Substitutions in an antibody Fv modelled against a VapC toxin

The target is a VapC family toxin of a type II toxin-antitoxin system from an unclassified Brevundimonas.

Target sequence: MSFYFDASALLALLLNEPSAEYVERFMRRHDQTISVSTLCLAECSAAISGLVRMGRRSEAEVTTLLQRLDDWIDIFGDRVAILDTDVEDACGLVRRLDLKLRTPDAIHIAAARRLNARLITLDHPMAQAASLLNLDCINPADTAGEMKD

Starting Fv, with heavy (HC) and light (LC) chains each numbered sequentially: VH: EVQLQESGPSLVKPSQTLSLTCSVTGDTLLSGYMSWIRKFPGNKLEYMGYIFLRGLRFYHPSLKSRISITRDTSKNQHYLQLSSVTTEDTATYYCANLALSYWGEGTLVTVSA VL: DIVLTQSPATLSVTPGDSVSLSCRASQSVKDKLHWYQQKSHESPRLLIKYASTRESGIPSRFSGSGSGTDFTLSINSVETEDFGMYFCQQTHNRTFTFGGGTKLEIK

Folding the sequences together gives this model.
Amino acid sequence: MSFYFDASALLALLLNEPSAEYVERFMRRHDQTISVSTLCLAECSAAISGLVRMGRRSEAEVTTLLQRLDDWIDIFGDRVAILDTDVEDACGLVRRLDLKLRTPDAIHIAAARRLNARLITLDHPMAQAASLLNLDCINPADTAGEMKD
Amino acid sequence: EVQLQESGPSLVKPSQTLSLTCSVTGDTLLSGYMSWIRKFPGNKLEYMGYIFLRGLRFYHPSLKSRISITRDTSKNQHYLQLSSVTTEDTATYYCANLALSYWGEGTLVTVSA
Amino acid sequence: DIVLTQSPATLSVTPGDSVSLSCRASQSVKDKLHWYQQKSHESPRLLIKYASTRESGIPSRFSGSGSGTDFTLSINSVETEDFGMYFCQQTHNRTFTFGGGTKLEIK
Repeated sequence: MSFYFDASALLALLLNEPSAEYVERFMRRHDQTISVSTLCLAECSAAISGLVRMGRRSEAEVTTLLQRLDDWIDIFGDRVAILDTDVEDACGLVRRLDLKLRTPDAIHIAAARRLNARLITLDHPMAQAASLLNLDCINPADTAGEMKD
Repeated sequence: EVQLQESGPSLVKPSQTLSLTCSVTGDTLLSGYMSWIRKFPGNKLEYMGYIFLRGLRFYHPSLKSRISITRDTSKNQHYLQLSSVTTEDTATYYCANLALSYWGEGTLVTVSA
Repeated sequence: DIVLTQSPATLSVTPGDSVSLSCRASQSVKDKLHWYQQKSHESPRLLIKYASTRESGIPSRFSGSGSGTDFTLSINSVETEDFGMYFCQQTHNRTFTFGGGTKLEIK
């Protein structure tokens, strides 16, 4: 069974956020393939590019971070497509008021479910929605005390 | 432009610790994940290990008991230590980024009495 | 460990010939296979990533193909600067491995 990273998990690594330690420890303990969707790539690209507009990073730094994103996916990731059926399933998911899902989150859940992959996310609302759907989901930060290494 | 340069002794005696430095110039964000590779006589390459952005390390299982990869981000330097060396550790040692798109020039280390 | 077997070990050709170098994996590596060139007294140079994507600055006479377990590096019309060692490398699992190499030499 493969893993499916959402943008929160990947951005933590790329931006070297404190939570990145939990994601890197997860990667060291598990040698399964990591699926990265085209939606995740787009979300990470937008977040990194936006750092210039917000005045948090220079254009040169953002160029380097985008290269880091590409390099990471090339080495650790397995690029996967988002299908029309994922978006259609996401429509149904966002209509479930108990899930409180935004569209990108619902598409990630639909894609992970189609791929029979374990969803890896640092986003608590997404992890909670996945639990309600009985989708296999791990938040590396929530399981840090239960994980060896 | 990113440039990588290995430095350290060219001759090490058996049982000693081999210590090498990789100096990174140019864009230090590209050095977040750094790798060490060696090439043996006879043209065999071995991927020794790499260091993660947060400092966690992955080592080739055959080297795990003898290898240490560390870094000093304030100096833009990465370090390789290989303990208890034998003549079989004679090789050209390279540092590189994770994607292996930037390589150092390599440094030959000979292990002999 | 995933074993990469490169063949032939040595390939002798005349400049202008077109050649193919083989890399076979002991298990599927999907498209996580990369090709490197190393000339005498130089560091390795990345040629092809992801089985078929040419690295920036690599001449179009180099191309890669394959997926899963069988991969090929093709060089159309070999030039004199192409002689040297060629290695494949996999990154499908965390224990990255290289093939044993193919030496491309002048006939």

All structures and effects described here are model predictions, and none has been checked by experiment.

Variant 1. Three substitutions, L to F at HC position 56, K to R at LC position 30 and H to N at LC position 92, are predicted to diminish binding. In CDR-H2, F56 still lies against target E24 but trades R25 for R28. LC R30 keeps the salt bridge to target D78 and adds a hydrogen bond to T33, while LC N92 makes no lasting contact. HC L53 and R54 lose their backbone hydrogen bonds to target E24, suggesting that the bulkier ring may unsettle the loop. The starting design remains the baseline.

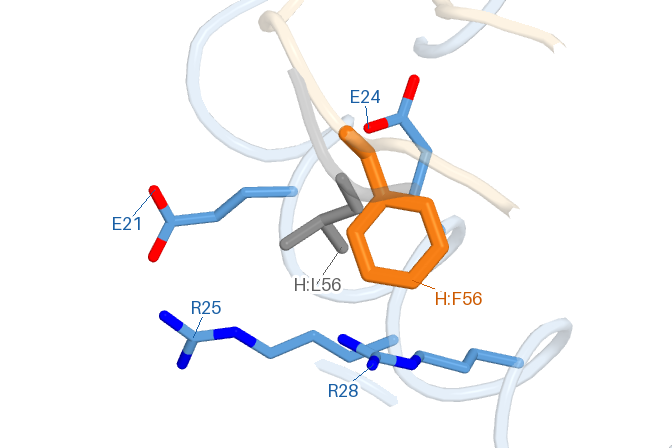
HC L to F at position 56 near target E21, E24, R25 and R28, with the old side chain gray, the new one orange and target residues blue. In every panel, a dashed line is a polar contact in that particular model; the text counts only contacts that most of the models share.

Variant 2. With Y to R at HC position 33, L to V at HC position 53 and R to K at HC position 54, the design ranks far lower. In the baseline, HC Y33 hydrogen-bonds to target E24 and rests on W72 and F76, HC L53 touches N16 and R68, and HC R54 reaches N16, A20, E21 and E24. The variant yields no reliable model of the complex, so the damage cannot be traced to one substitution.

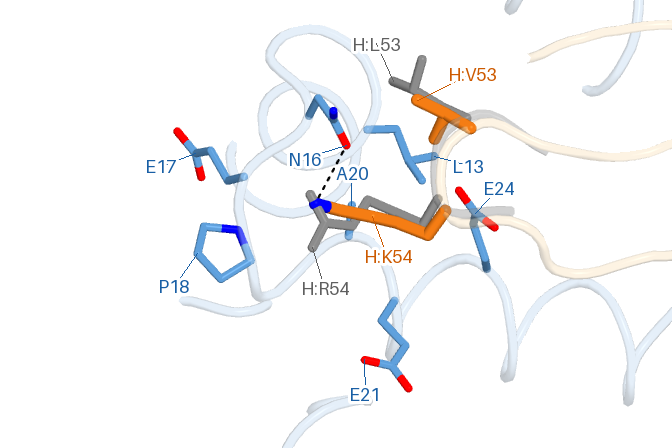
HC R to K at position 54 and L to V at position 53, near target L13, N16, A20, E21 and E24.

Variant 3. The calculation strongly disfavors F to N at HC position 52 paired with N to D at LC position 93. HC N52 replaces ring packing on target E24 with a hydrogen bond, while neighboring HC L53 loses its own bond to E24. In CDR-L3, D93 only grazes target D31, as the asparagine did, but it brings a negative charge toward that acid. Repulsion could contribute to the drop.

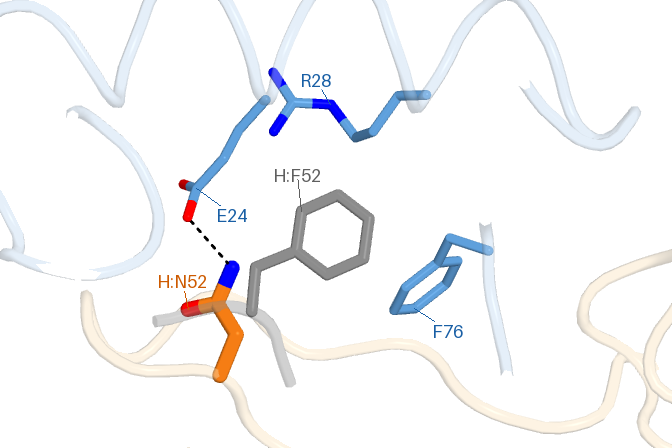
HC F to N at position 52, with target E24, R28 and F76.

Variant 4. Changing Y to F at HC position 50, L to I at HC position 53 and R to V at LC position 94 is expected to reduce affinity. HC F50 preserves the contact with target F76, and HC I53 keeps N16 but loses R68. The largest change is in CDR-L3, where valine retains the backbone hydrogen bond to target D31 but gives up arginine's salt bridge and its packing on D31 and F76. A short, neutral side chain probably cannot serve both partners.

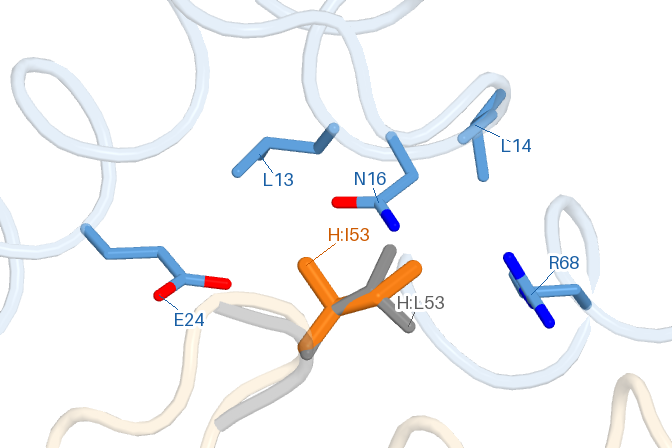
HC L to I at position 53, with target L13, L14, N16, E24 and R68.

Variant 5. The ranking is essentially unchanged by L to K at HC position 30, Y to F at LC position 50 and N to Y at LC position 93. HC K30 loses leucine's contact with target T64. LC F50, lacking a hydroxyl, loses the hydrogen bonds to target I73, D74 and R79. However, the Fv shifts, LC Y93 meets target Q32, and LC H92 bonds to target T33. These gains may offset the losses, and the baseline stands.

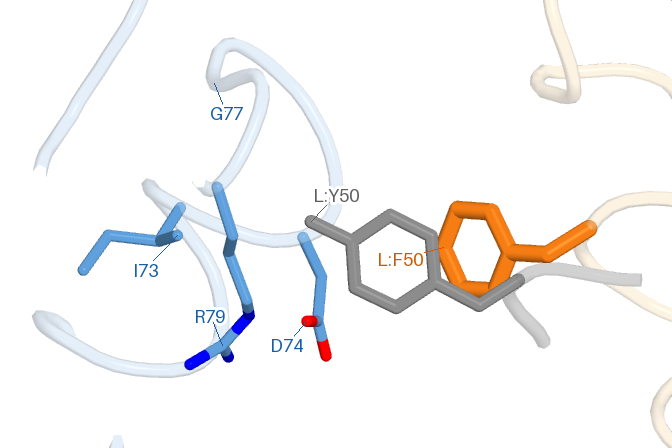
LC Y to F at position 50, with target I73, D74, G77 and R79.

Variant 6. Together, G to D at HC position 32, F to S at HC position 52 and R to K at HC position 54 are predicted to boost binding. HC D32 forms a salt bridge with target R68, which glycine hardly reached. The small hydroxyl side chain of HC S52 hydrogen-bonds to target E24. HC K54 keeps arginine's contacts and adds a bond to the backbone of target E17, as suits a flexible amine beside loop carbonyls. No substitution can take sole credit, and all three enter the new baseline.

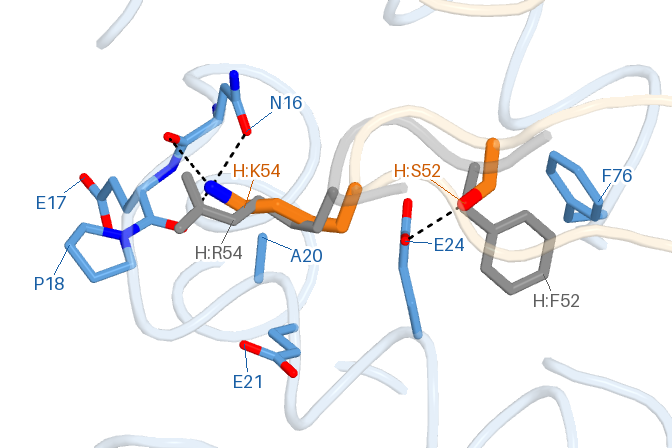
HC R to K at position 54 and F to S at position 52, near target N16, E17, A20, E21 and E24.

Variant 7. A design carrying L to Y at HC position 29 and N to H at HC position 97 is predicted to bind worse. In CDR-H1, Y29 lies on target T64 and R68 but lacks leucine's contact with E61 and its backbone bond to R68. HC D27 and L30 also leave T64, so the ring may fit this helix less well. HC H97, like the asparagine, scarcely reaches target D71.

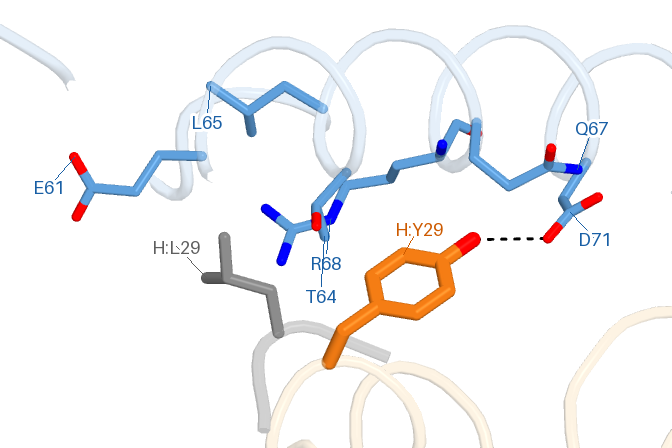
HC L to Y at position 29, near target E61, T64, L65 and R68.

Variant 8. Here L to Y at HC position 29 accompanies S to G at HC position 52 and L to I at HC position 53, with no clear change in predicted binding. HC Y29 again loses target E61, and HC G52 cannot supply serine's hydrogen bond to E24. HC I53 reproduces leucine's contacts with target L13, N16 and E24. Tyrosine at HC position 29 thus seems tolerable in some settings. The baseline is kept.

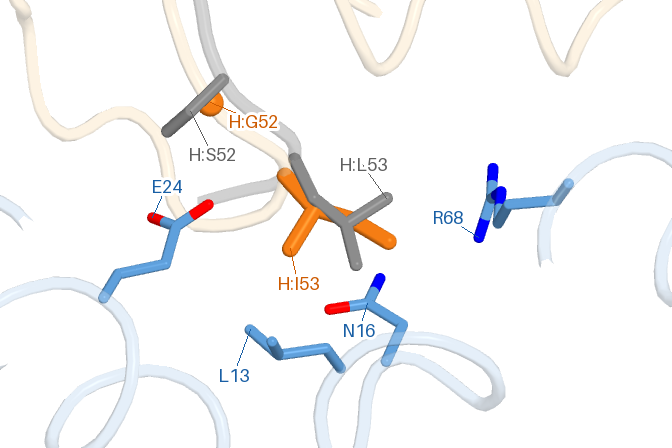
HC L to I at position 53 and S to G at position 52, with target L13, N16, E24 and R68.

Variant 9. Combining L to I at HC position 29 with Y to R at HC position 50 gives a design that ranks lower. HC I29 keeps all of leucine's contacts and adds target L65. HC R50 still touches target F76, but a charged group is plausibly a poorer neighbor for that ring than tyrosine. Nearby, HC L53 loses target L13 and its bond to E24, and HC K54 loses E21.

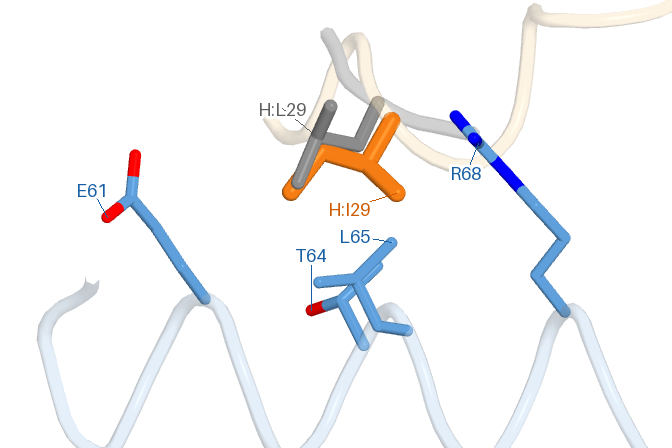
HC L to I at position 29, with target E61, T64, L65 and R68.

Variant 10. A large loss of affinity is expected from L to Y at HC position 53, N to Q at LC position 93 and R to Y at LC position 94. HC Y53 bonds to the backbone of target L13 but loses the bond to E24. LC Q93 settles against target D31. LC Y94 packs widely, yet lacks arginine's positive charge and its bonds to the backbone of target M27 and H30. HC D27 and L29 also lose contact with target T64 and E61, respectively. The added bulk may disturb the overall fit.

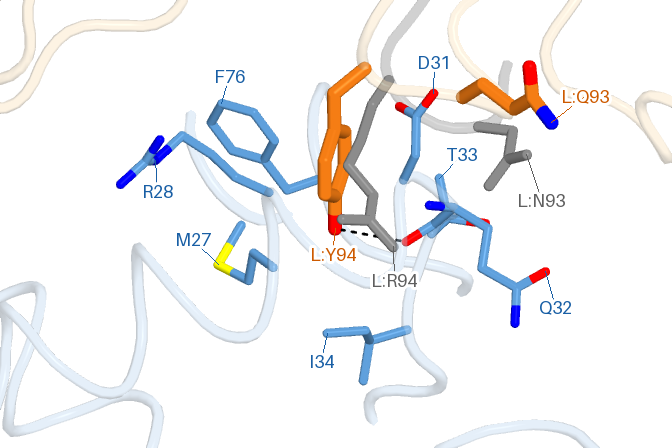
LC R to Y at position 94 and N to Q at position 93, near target M27, D31, Q32, T33 and F76.

Variant 11. The calculation favors D to K at LC position 31 together with N to S at LC position 93. Neither new side chain holds a steady contact, and the old ones made little or none, so direct contacts do not explain the result. One possibility is electrostatic: LC D31 lay near target D78 in several earlier models, and lysine reverses its charge. Elsewhere, LC H34 gains target I75 and LC K49 regains a salt bridge to D74. This design becomes the baseline.

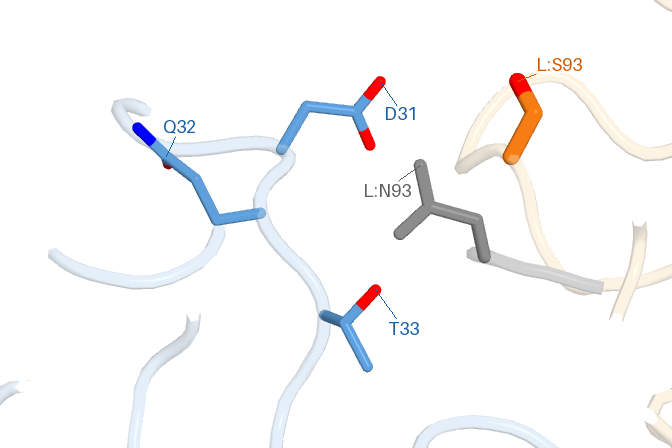
LC N to S at position 93, with target D31, Q32 and T33.

Variant 12. Introducing D to A at HC position 32, Y to F at LC position 50 and T to I at LC position 91 is predicted to diminish binding. HC A32 gives up the salt bridge to target R68, and LC F50 keeps D74 but loses R79. LC I91 still touches target I75 but has no hydroxyl to bond to its backbone. Each substitution removes a polar interaction, and their shares cannot be separated.

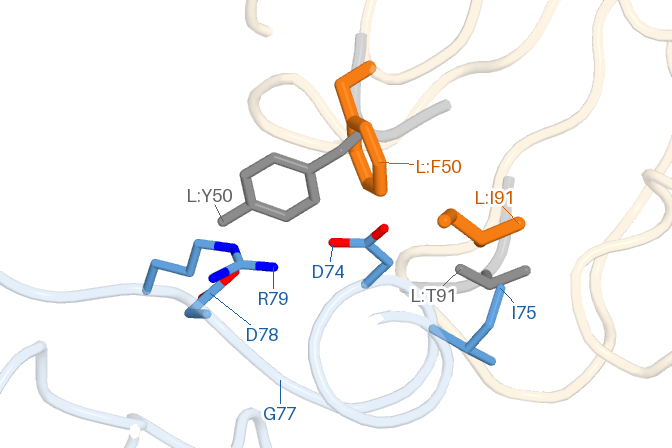
LC Y to F at position 50 and T to I at position 91, near target D74, I75 and R79.

Variant 13. With Y to G at HC position 33, K to R at HC position 54 and T to A at LC position 91, the Fv is predicted to bind much worse. HC R54 lacks lysine's bonds to the backbone of target N16 and E17. LC A91 loses the bond to target I75 and most of the packing. HC Y33 only brushed target E24 and W72 in the baseline, but replacing it with glycine may remove support for the surrounding loops.

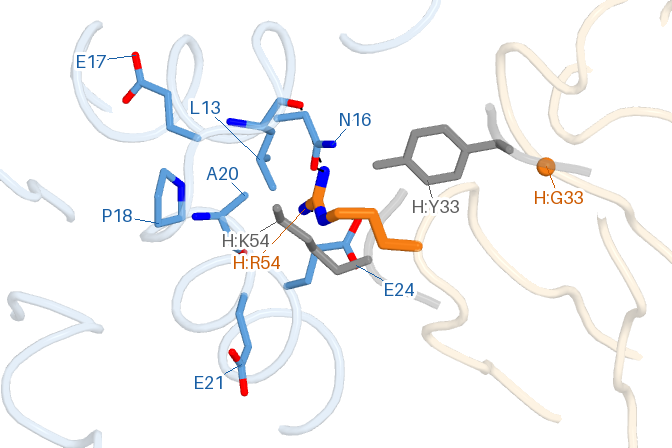
HC K to R at position 54 and Y to G at position 33, near target N16, E17, A20, E21 and E24.

Variant 14. Affinity is expected to be enhanced by D to G at HC position 32, K to R at LC position 49 and S to R at LC position 93. At framework position 49, lysine paired only with target D74, whereas arginine's broader charged group bridges D71 and D74. LC R93 lies against target D31 and bonds to its backbone, where serine had no steady contact. HC G32 forfeits the salt bridge to target R68, which therefore appears dispensable. All three pass into the baseline.

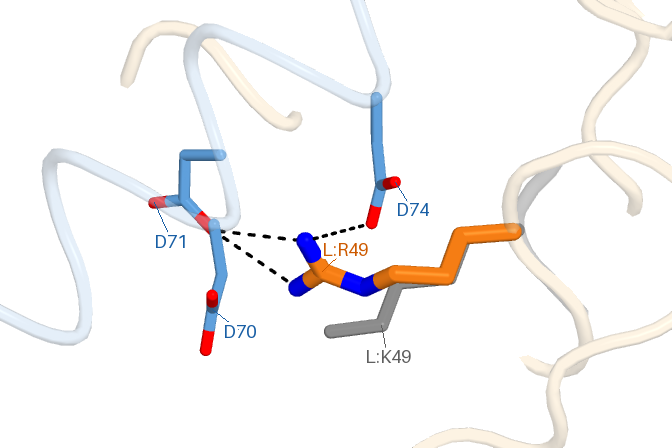
LC K to R at position 49, with target D70, D71 and D74.

Variant 15. Substituting L to I at HC position 53 and G to H at HC position 55 leaves the ranking about level. HC I53 keeps target N16 but loses R68 and the bond to E24, while HC H55, like glycine, only skims E24. HC D27 trades target T64 for a salt bridge with R68, which may compensate. The baseline is unchanged.

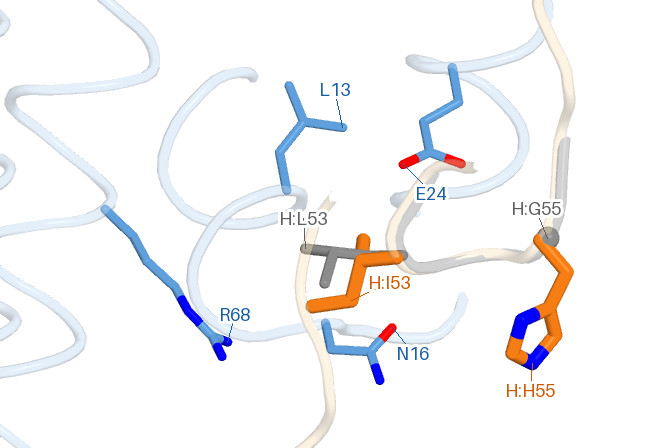
HC L to I at position 53 and G to H at position 55, with target L13, N16, E24 and R68.

Variant 16. The combination of A to P at HC position 99, R to K at LC position 93 and F to V at LC position 96 is strongly disfavored by the calculation. HC P99 keeps target D71 and adds I75, though proline may constrain CDR-H3. LC K93 retains the charge but loses arginine's bond to target D31. LC V96 no longer reaches target I75 or F76, probably leaving a gap over this hydrophobic pair.

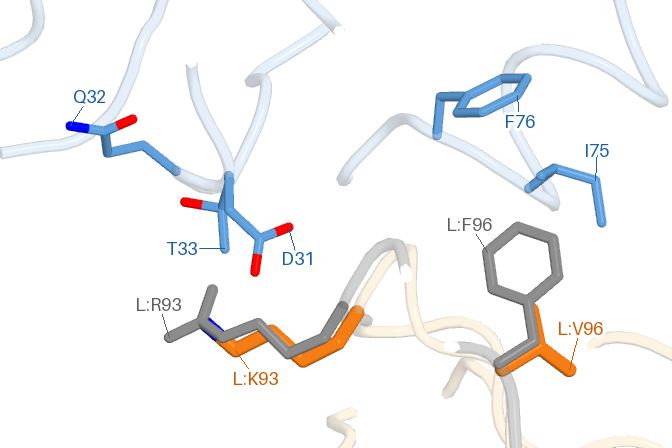
LC R to K at position 93 and F to V at position 96, near target D31, I75 and F76.

Variant 17. A design with S to E at HC position 101, Y to R at HC position 102 and T to V at LC position 91 ranks far lower. HC E101 places a negative charge near target D71, where serine made no lasting contact, and HC position 102 stays clear of the target with either residue. LC V91 matches threonine in shape and still touches target I75, but loses the hydrogen bond to its backbone. Repulsion and the missing hydroxyl are both plausible causes.

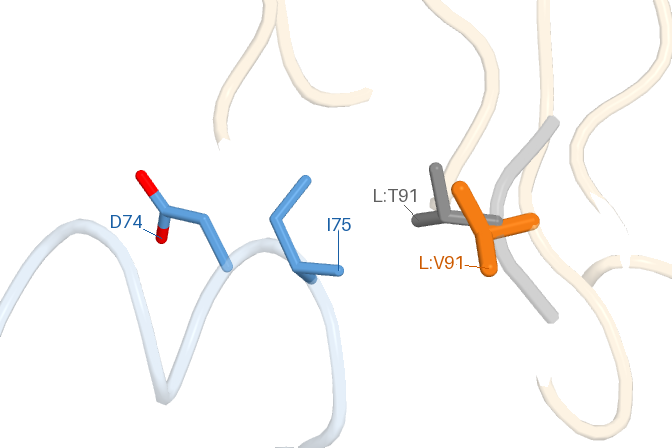
LC T to V at position 91, with target D74 and I75.

Variant 14 is the best design overall, with a confidently modelled interface, and it is predicted to bind far better than the start. It differs from the start by HC S52 and K54 and LC K31, R49 and R93.

Final sequence: VH: EVQLQESGPSLVKPSQTLSLTCSVTGDTLLSGYMSWIRKFPGNKLEYMGYISLKGLRFYHPSLKSRISITRDTSKNQHYLQLSSVTTEDTATYYCANLALSYWGEGTLVTVSA VL: DIVLTQSPATLSVTPGDSVSLSCRASQSVKKKLHWYQQKSHESPRLLIRYASTRESGIPSRFSGSGSGTDFTLSINSVETEDFGMYFCQQTHRRTFTFGGGTKLEIK

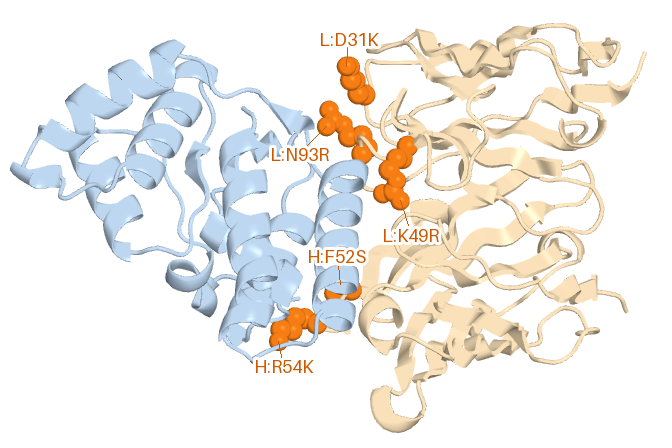
The final complex, with the target pale blue, the binder pale orange and side chains that differ from the start as orange spheres.

The predictions favor a binder that covers target I75 and F76 with hydrophobic side chains and surrounds them with positive charge. HC Y33, Y50 and L98 and LC F96 provide the cover. LC T91 adds a hydroxyl for the I75 backbone, and every variant replacing it ranks lower, though always with other changes. Among the basic residues, LC R49 pairs with target D71 and D74, LC K30 with D78, and LC R93 and R94 engage D31.

Around target N16 to E24, the calculations favor a small residue at HC position 52, leucine or isoleucine at 53 and lysine at 54. HC D27, L29 and L30 hold the helix around target T64, a contact that weakens in many of the poorest variants. Since substitutions always came in groups, these preferences are inferences. The predictions argue against placing acids near target D31, D71 or D78, removing LC R94, shrinking HC Y33 or LC F96, and adding aromatic bulk at HC position 53 or 56.